# Side-chain replacements in a minibinder against a carrier domain-containing protein

The target was a carrier domain-containing protein from Actinomycetes.

Target sequence: MSMGSPRSLASETINRFLVRAGKNTDVTPETSLYAEGLGLDSLETAELSSMLEDDLTRDPFSEGIMAATIGEILDFYSAEEPASA

Starting binder sequence: NEEREERIERFLESLESLEDVPEDDPDLRELVEKLKKLKEKVEKGELDEEEIREILKEIWREALDVAQGNDKEAFRYFKGIFKKMREAEEEQ

Co-folded model of the target and the binder:
Amino acid sequence: MSMGSPRSLASETINRFLVRAGKNTDVTPETSLYAEGLGLDSLETAELSSMLEDDLTRDPFSEGIMAATIGEILDFYSAEEPASA
Amino acid sequence: NEEREERIERFLESLESLEDVPEDDPDLRELVEKLKKLKEKVEKGELDEEEIREILKEIWREALDVAQGNDKEAFRYFKGIFKKMREAEEEQ
């Protein structure tokens, strides 16, 4: 069963990036992108930014939102449509 | 090995468009000048792949800071260069 939501699609994109970059794919929303967790350098971050833009049209880094964890990336896509009344 | 050398050649090809950068964006101009200096050193064989990667990390971090500082067009320019480099690696 497919979710098809932007958050779910972003999670799939992140997983493909982690596999391609040779990183640990056993991550949670609390996993840090940087030295405390995945240890992404700036080139790896740029690659992740590019993959997210390719798959989802936009990404947090290009909008000046410097996500520090997996969950912060996913939250960017979850906040895309506010649930206001 | 040969894959590493091909990545360097494709990187150099992606930098050929640096001459088209508008001069009236000082953040973009500073980053482009750093890339031009890197390109010259690589063409002269002065850097190995590890040294190139370290310089690129520094330049890319600065591009991310430019995006955070609200010069998103400069960041998109550098992201476009990265995309060309990635595409060249995938063409193998």

All structures and outcomes described here were computed predictions, not laboratory measurements.

## 1. K57L, F82V and R86P

The prediction was that, should K57L, F82V and R86P be made, recognition of the target would deteriorate. Neither the starting binder nor this mutant could be placed reliably on the target, so contacts offered no explanation. Position 57 lay in the binder's third helix and the other two in its fourth, where proline may have disturbed the backbone.

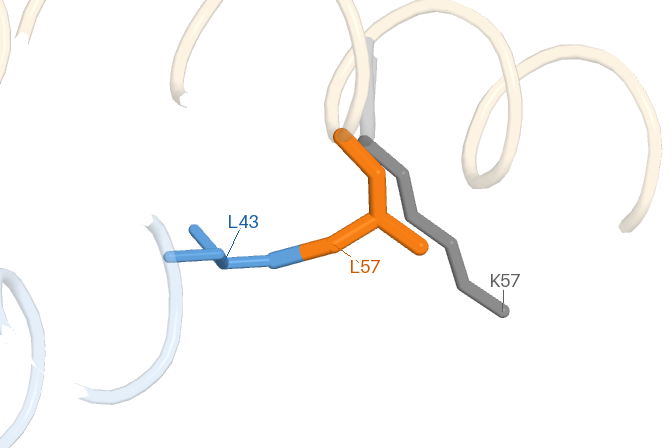
K57L near target L43, with the old binder laid onto the new pose, the old side chain gray, the new one orange and the target residue blue. Dashes in these pictures mark polar contacts in a single prediction; a bond that most other predictions lack is treated as absent in the text.

## 2. K79F and K83E

The computed verdict on K79F with K83E was a probable loss in affinity relative to the starting binder. The binding mode remained uncertain. The pair removed two positive charges from helix 4 and added a negative one, plausibly a poor match for an acidic target.

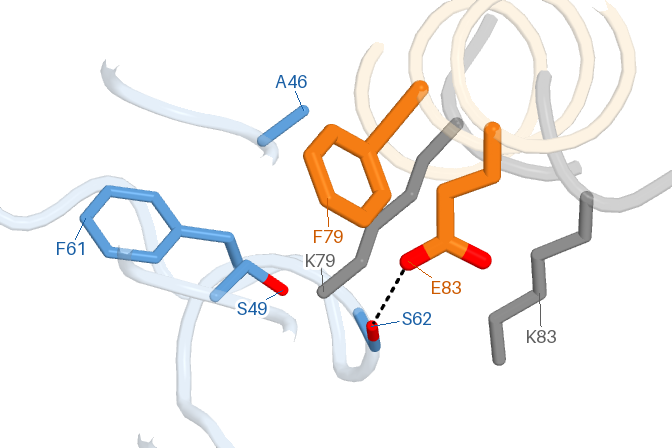
K79F and K83E with target A46, S49, F61 and S62, the old binder overlaid on the new pose.

## 3. K79H and K83Q

With K79H and K83Q in place, predicted binding was weaker than for the parent sequence, still the starting binder. No dependable pose emerged. These polar, largely neutral replacements also gave up both lysine charges, again suggesting that positive charge was useful here.

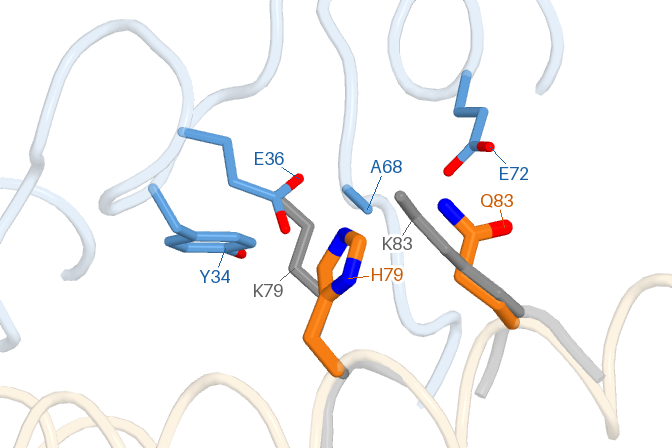
K79H and K83Q with target Y34, E36, A68 and E72, the old binder overlaid on the new pose.

## 4. K79H

K79H, when placed alone in the parent sequence, shifted modelled binding unfavorably. Although the pose stayed unresolved, this mutant isolated position 79. Histidine, shorter and mostly uncharged, apparently could not stand in for lysine.

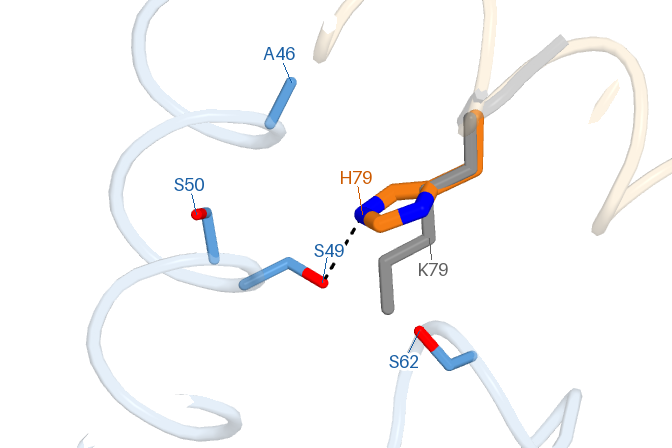
K79H with target A46, S49, S50 and S62, the old binder overlaid on the new pose.

## 5. K57F

K57F, within helix 3 of the binder, was predicted to favor binding greatly. A well-defined complex appeared, with the new ring resting against target Y34, S42 and M66. The ring probably supplied a foothold that suited this patch better than flexible, positively charged lysine. This mutant became the parent sequence.

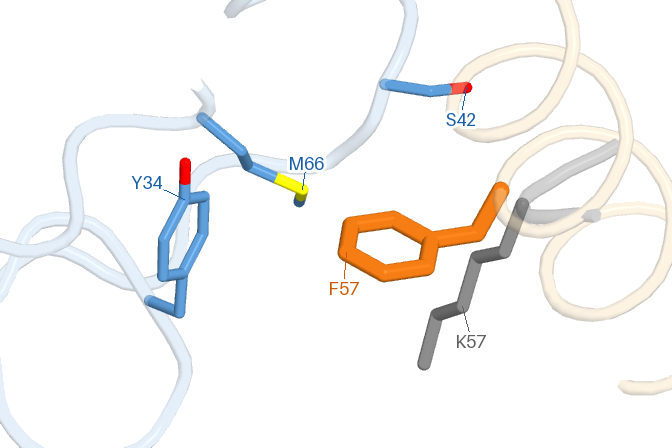
K57F with target Y34, S42 and M66, the old binder overlaid on the new pose.

## 6. L56Y and Q68R

Should L56Y and Q68R be made together, recognition was expected to deteriorate sharply. In the parent's helix 3, L56 lay against target L43, while Q68 grazed target E63 and G64. The mutant no longer adopted a dependable pose, so the loss could not be traced to either replacement.

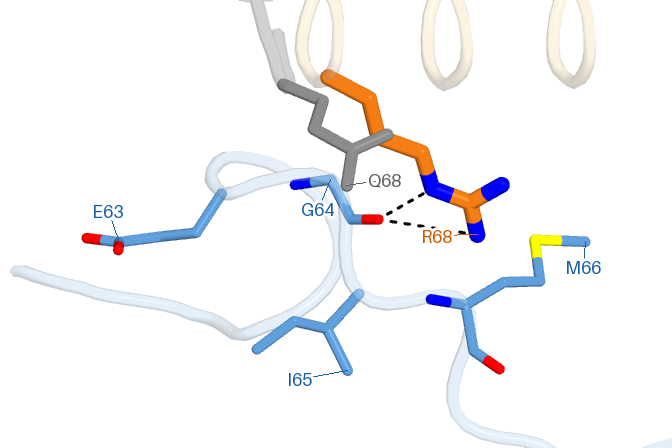
Q68R with target E63, G64, I65 and M66.

## 7. L64F, A67L and K83E

The prediction for L64F, A67L and K83E read as a probable loss in affinity. In helix 3, F64 kept leucine's contacts with target F61, G64 and M66 and added I65, but L67 lost alanine's contact with target S62. In helix 4, E83 stayed against target S50 and hydrogen-bonded to it, while binder F82 parted from target A46. Extra bulk or the charge reversal may have outweighed the new contacts.

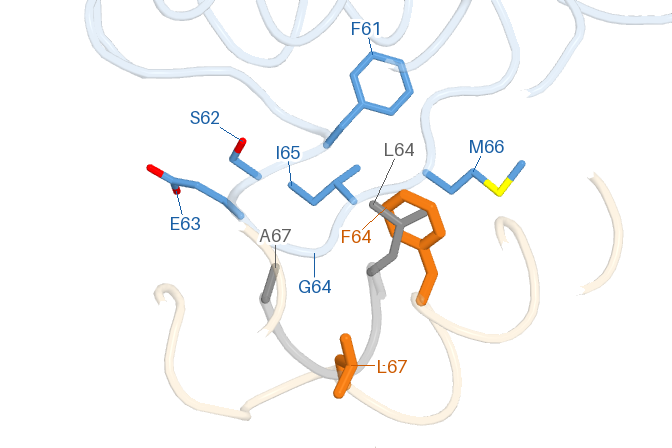
L64F and A67L with target F61, S62, E63, G64, I65 and M66.

## 8. F82L

With F82L in helix 4, computed binding was weaker than for the parent sequence. Phenylalanine had covered target S42, L43 and A46, whereas leucine reached only L43 and A46. Binder F57 also lost touch with target S42, although binder L56 gained a backbone hydrogen bond to it. The broad ring seemed to fill this site better than the smaller, branched side chain.

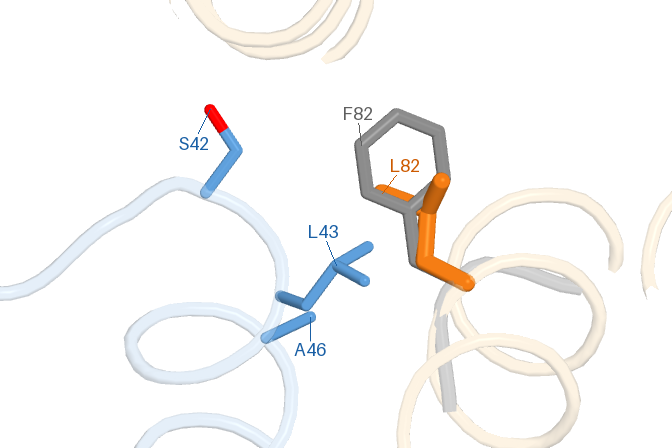
F82L with target S42, L43 and A46.

## 9. R53P, L64V and G69K

R53P, L64V and G69K, when placed in the parent's helix 3, left predicted binding about where it was. Proline gave up arginine's contact with target D41, valine retained target F61, G64 and M66, and position 69 made no lasting contact in either form. Binder Q68 settled against target G64 as binder R61 left target M66. The replacements were not carried forward.

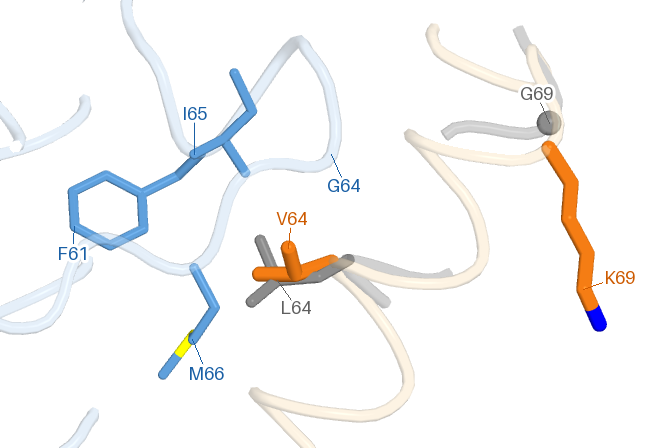
L64V and G69K with target F61, G64, I65 and M66.

## 10. F57K, W60F and Q92D

F57K and W60F within the binding region, together with Q92D at the binder's end, strongly disfavored modelled binding. The pose shifted. K57 exchanged the ring's packing for contacts with target D41 and L43, including a salt bridge to D41, and a backbone hydrogen bond to target S42. F60 touched target L43 instead of T45, and position 92 stayed clear of the interface.

Binder R61 lost target M66, and binder L64 lost target F61 and G64. New contacts, among them a salt bridge from binder K83 to target D54, apparently could not compensate for the disrupted packing along helix 3.

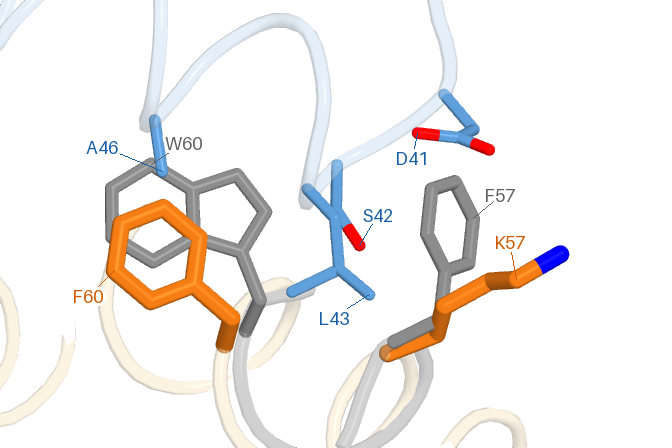
W60F and F57K with target D41, S42, L43 and A46, the old binder overlaid on the new pose.

## 11. R86E

Were R86E to be made, the prediction ran, recognition would deteriorate. From helix 4, arginine had lain against target L43 and formed salt bridges with target E44 and E47. Glutamate kept the L43 contact but brought negative charge close to target D41, E44 and E47. Attraction had most likely turned into repulsion.

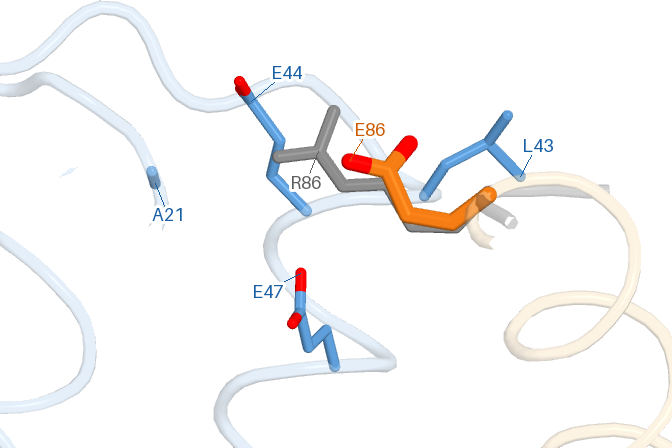
R86E with target A21, L43, E44 and E47.

## 12. L64V and K79R

The computed verdict on L64V with K79R was a probable gain in affinity. V64 preserved leucine's contacts. R79 kept lysine's salt bridges to target E53 and D59 and its hydrogen bond to S49, lost the one to S62, and added packing against target A46, S49 and S50. Binder W60 also reached target S49, and binder Q68 reached target G64.

Arginine, whose flat charged group can pack as well as pair, was the likelier contributor, though it was not tested alone. Both replacements entered the parent sequence.

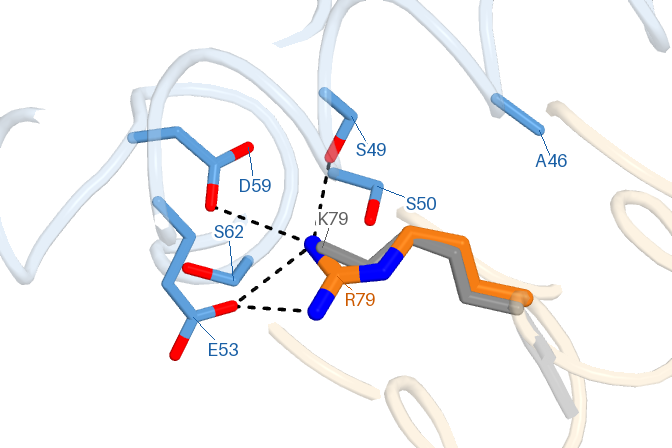
K79R with target A46, S49, S50, E53, D59 and S62.

## 13. L56Y and E89M

With L56Y and E89M in place, predicted binding was weaker than for the new parent sequence. L56 had only brushed target S42; tyrosine made a backbone hydrogen bond to it and leaned on target L43. In helix 4, M89 removed a negative charge near target D41 and skimmed L43, while binder E90 no longer sat near target E47. These seemingly helpful changes did not explain the loss.

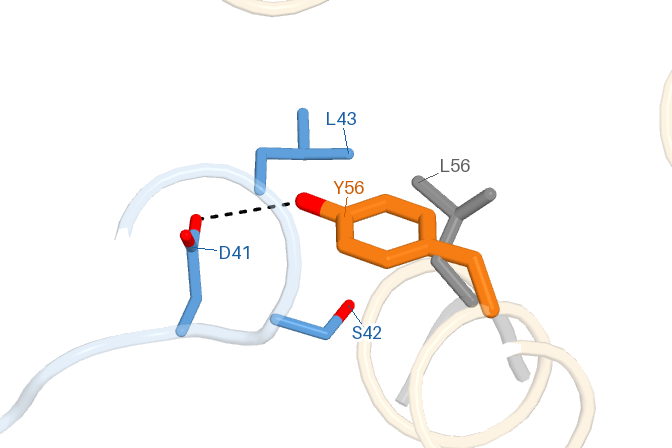
L56Y with target D41, S42 and L43.

## 14. D25N

D25N, when placed in the parent sequence, left computed binding essentially unchanged. This binder loop position made no persistent target contact as either aspartate or asparagine, so its charge probably mattered little. The replacement was not kept.

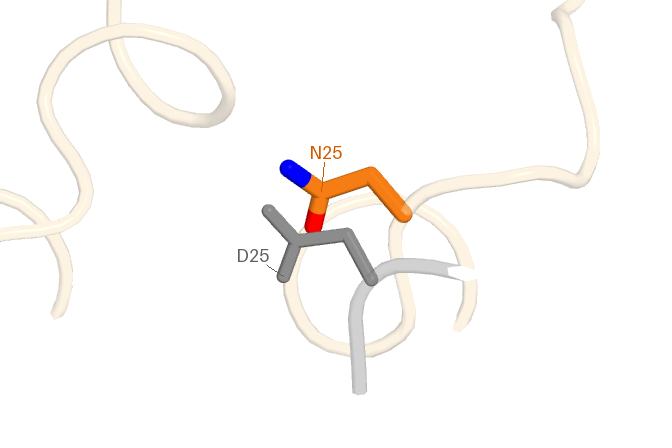
D25N, with no target residue near enough to be drawn.

## 15. L56I, A67S and E89I

L56I, A67S and E89I, within the two binding helices, were predicted to disfavor binding strongly. I56 only grazed target S42 and L43, and I89 traded an unfavorable charge near target D41 for a glancing contact with L43. S67 remained against target S62 and added hydrogen bonds to the backbone of target F61, S62 and G64. Binder F57, however, lost its contact with target S42.

The contacts hardly accounted for so large a loss. Burying a hydroxyl has a cost, and serine supports a helix less well than alanine, but no replacement could be singled out.

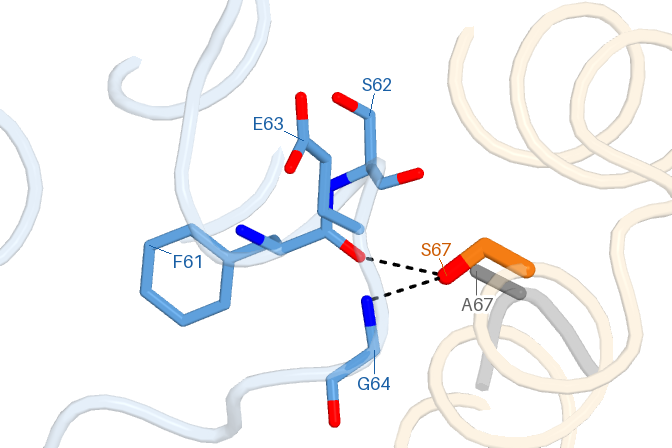
A67S with target F61, S62, E63 and G64.

## 16. Q68R, E90L and E91Q

Should Q68R, E90L and E91Q be made, recognition was expected to improve. R68 lay against target G64 as glutamine had. In helix 4, L90 removed a negative charge near target E47 without making a lasting contact, and loop position 91 stayed off the target. Binder R86 lost its packing against target E47 but kept the salt bridge.

Each replacement made the binder less negative, so better overall charge complementarity was a plausible cause. All three passed into the parent sequence.

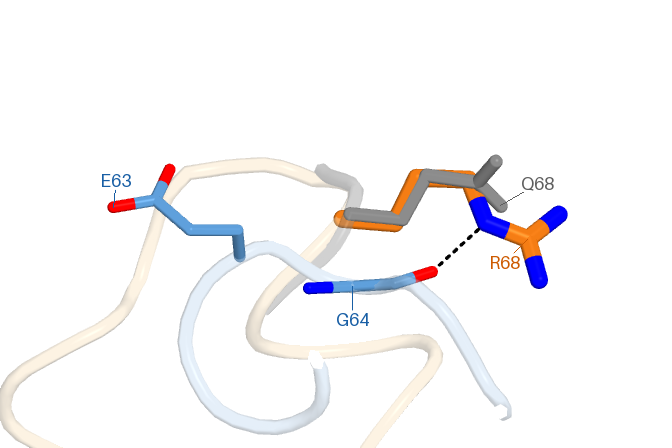
Q68R with target E63 and G64.

## 17. F57D

The prediction for F57D read as probably no real difference in affinity. Aspartate gave up the ring's packing against target Y34, S42 and M66 but hydrogen-bonded to both the side chain and the backbone of S42. Binder R86 also regained its packing against target E47. A short polar anchor could apparently substitute for an aromatic one in this parent. F57 was retained.

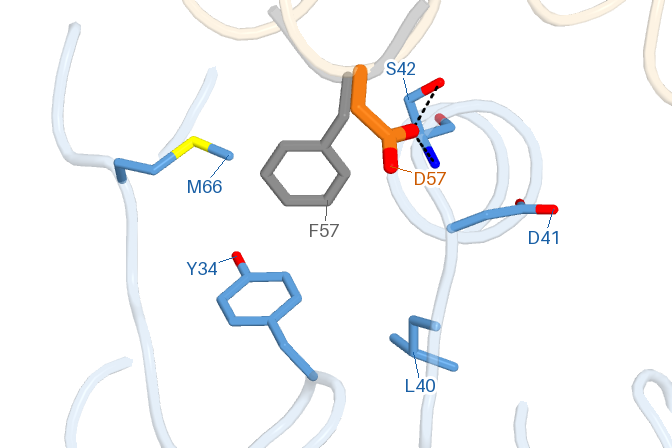
F57D with target Y34, L40, D41, S42 and M66.

## What the target wants from a binder

The best design carried K57F, L64V, Q68R, K79R, E90L and E91Q. Its modelled interface was well defined, and its predicted binding was far better than that of the starting binder.

Final sequence: NEEREERIERFLESLESLEDVPEDDPDLRELVEKLKKLKEKVEKGELDEEEIREILFEIWREAVDVARGNDKEAFRYFRGIFKKMREAELQQ

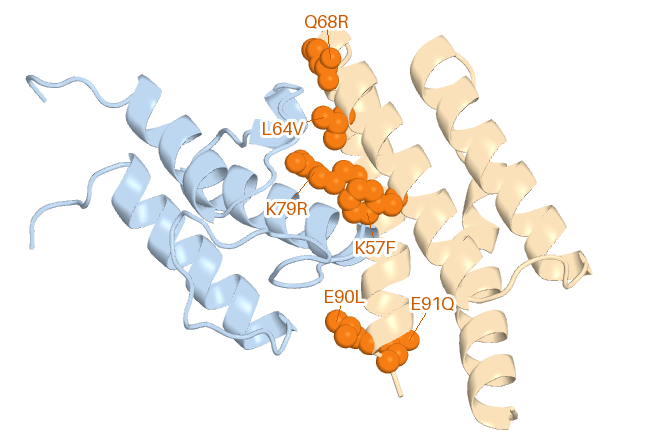
The whole final complex, with the target pale blue, the binder pale orange and the side chains that differ from the start as orange spheres.

The predictions favored a largely nonpolar center on binder helices 3 and 4. Position 57 did well with an anchor near target S42, either phenylalanine, which also reached Y34 and M66, or, in the final background, hydrogen-bonding aspartate. W60 spanned target S42, T45, A46, S49, F61 and M66, and F82 outperformed leucine over target S42, L43 and A46. Valine or leucine served at position 64. Small A67 sat against target S62, while F75 and M85, neither of them varied, completed the packing.

Around this center, the predictions favored long, positively charged binder side chains: R79 facing target E53 and D59, and R86 facing target E44 and E47. Binder K72 and R76, also never varied, paired with target E63 and E53 respectively, and binder K83 hydrogen-bonded to target S50. Fewer acids near the binder's end accompanied a further gain.

The predictions argued most directly against histidine at binder position 79, leucine at 82 and glutamate at 86. Mutants that replaced binder L56, W60, A67 or K83 also fared worse, although each carried other changes. Added hydrogen bonds or salt bridges did not ensure better predicted binding, particularly when existing packing was lost.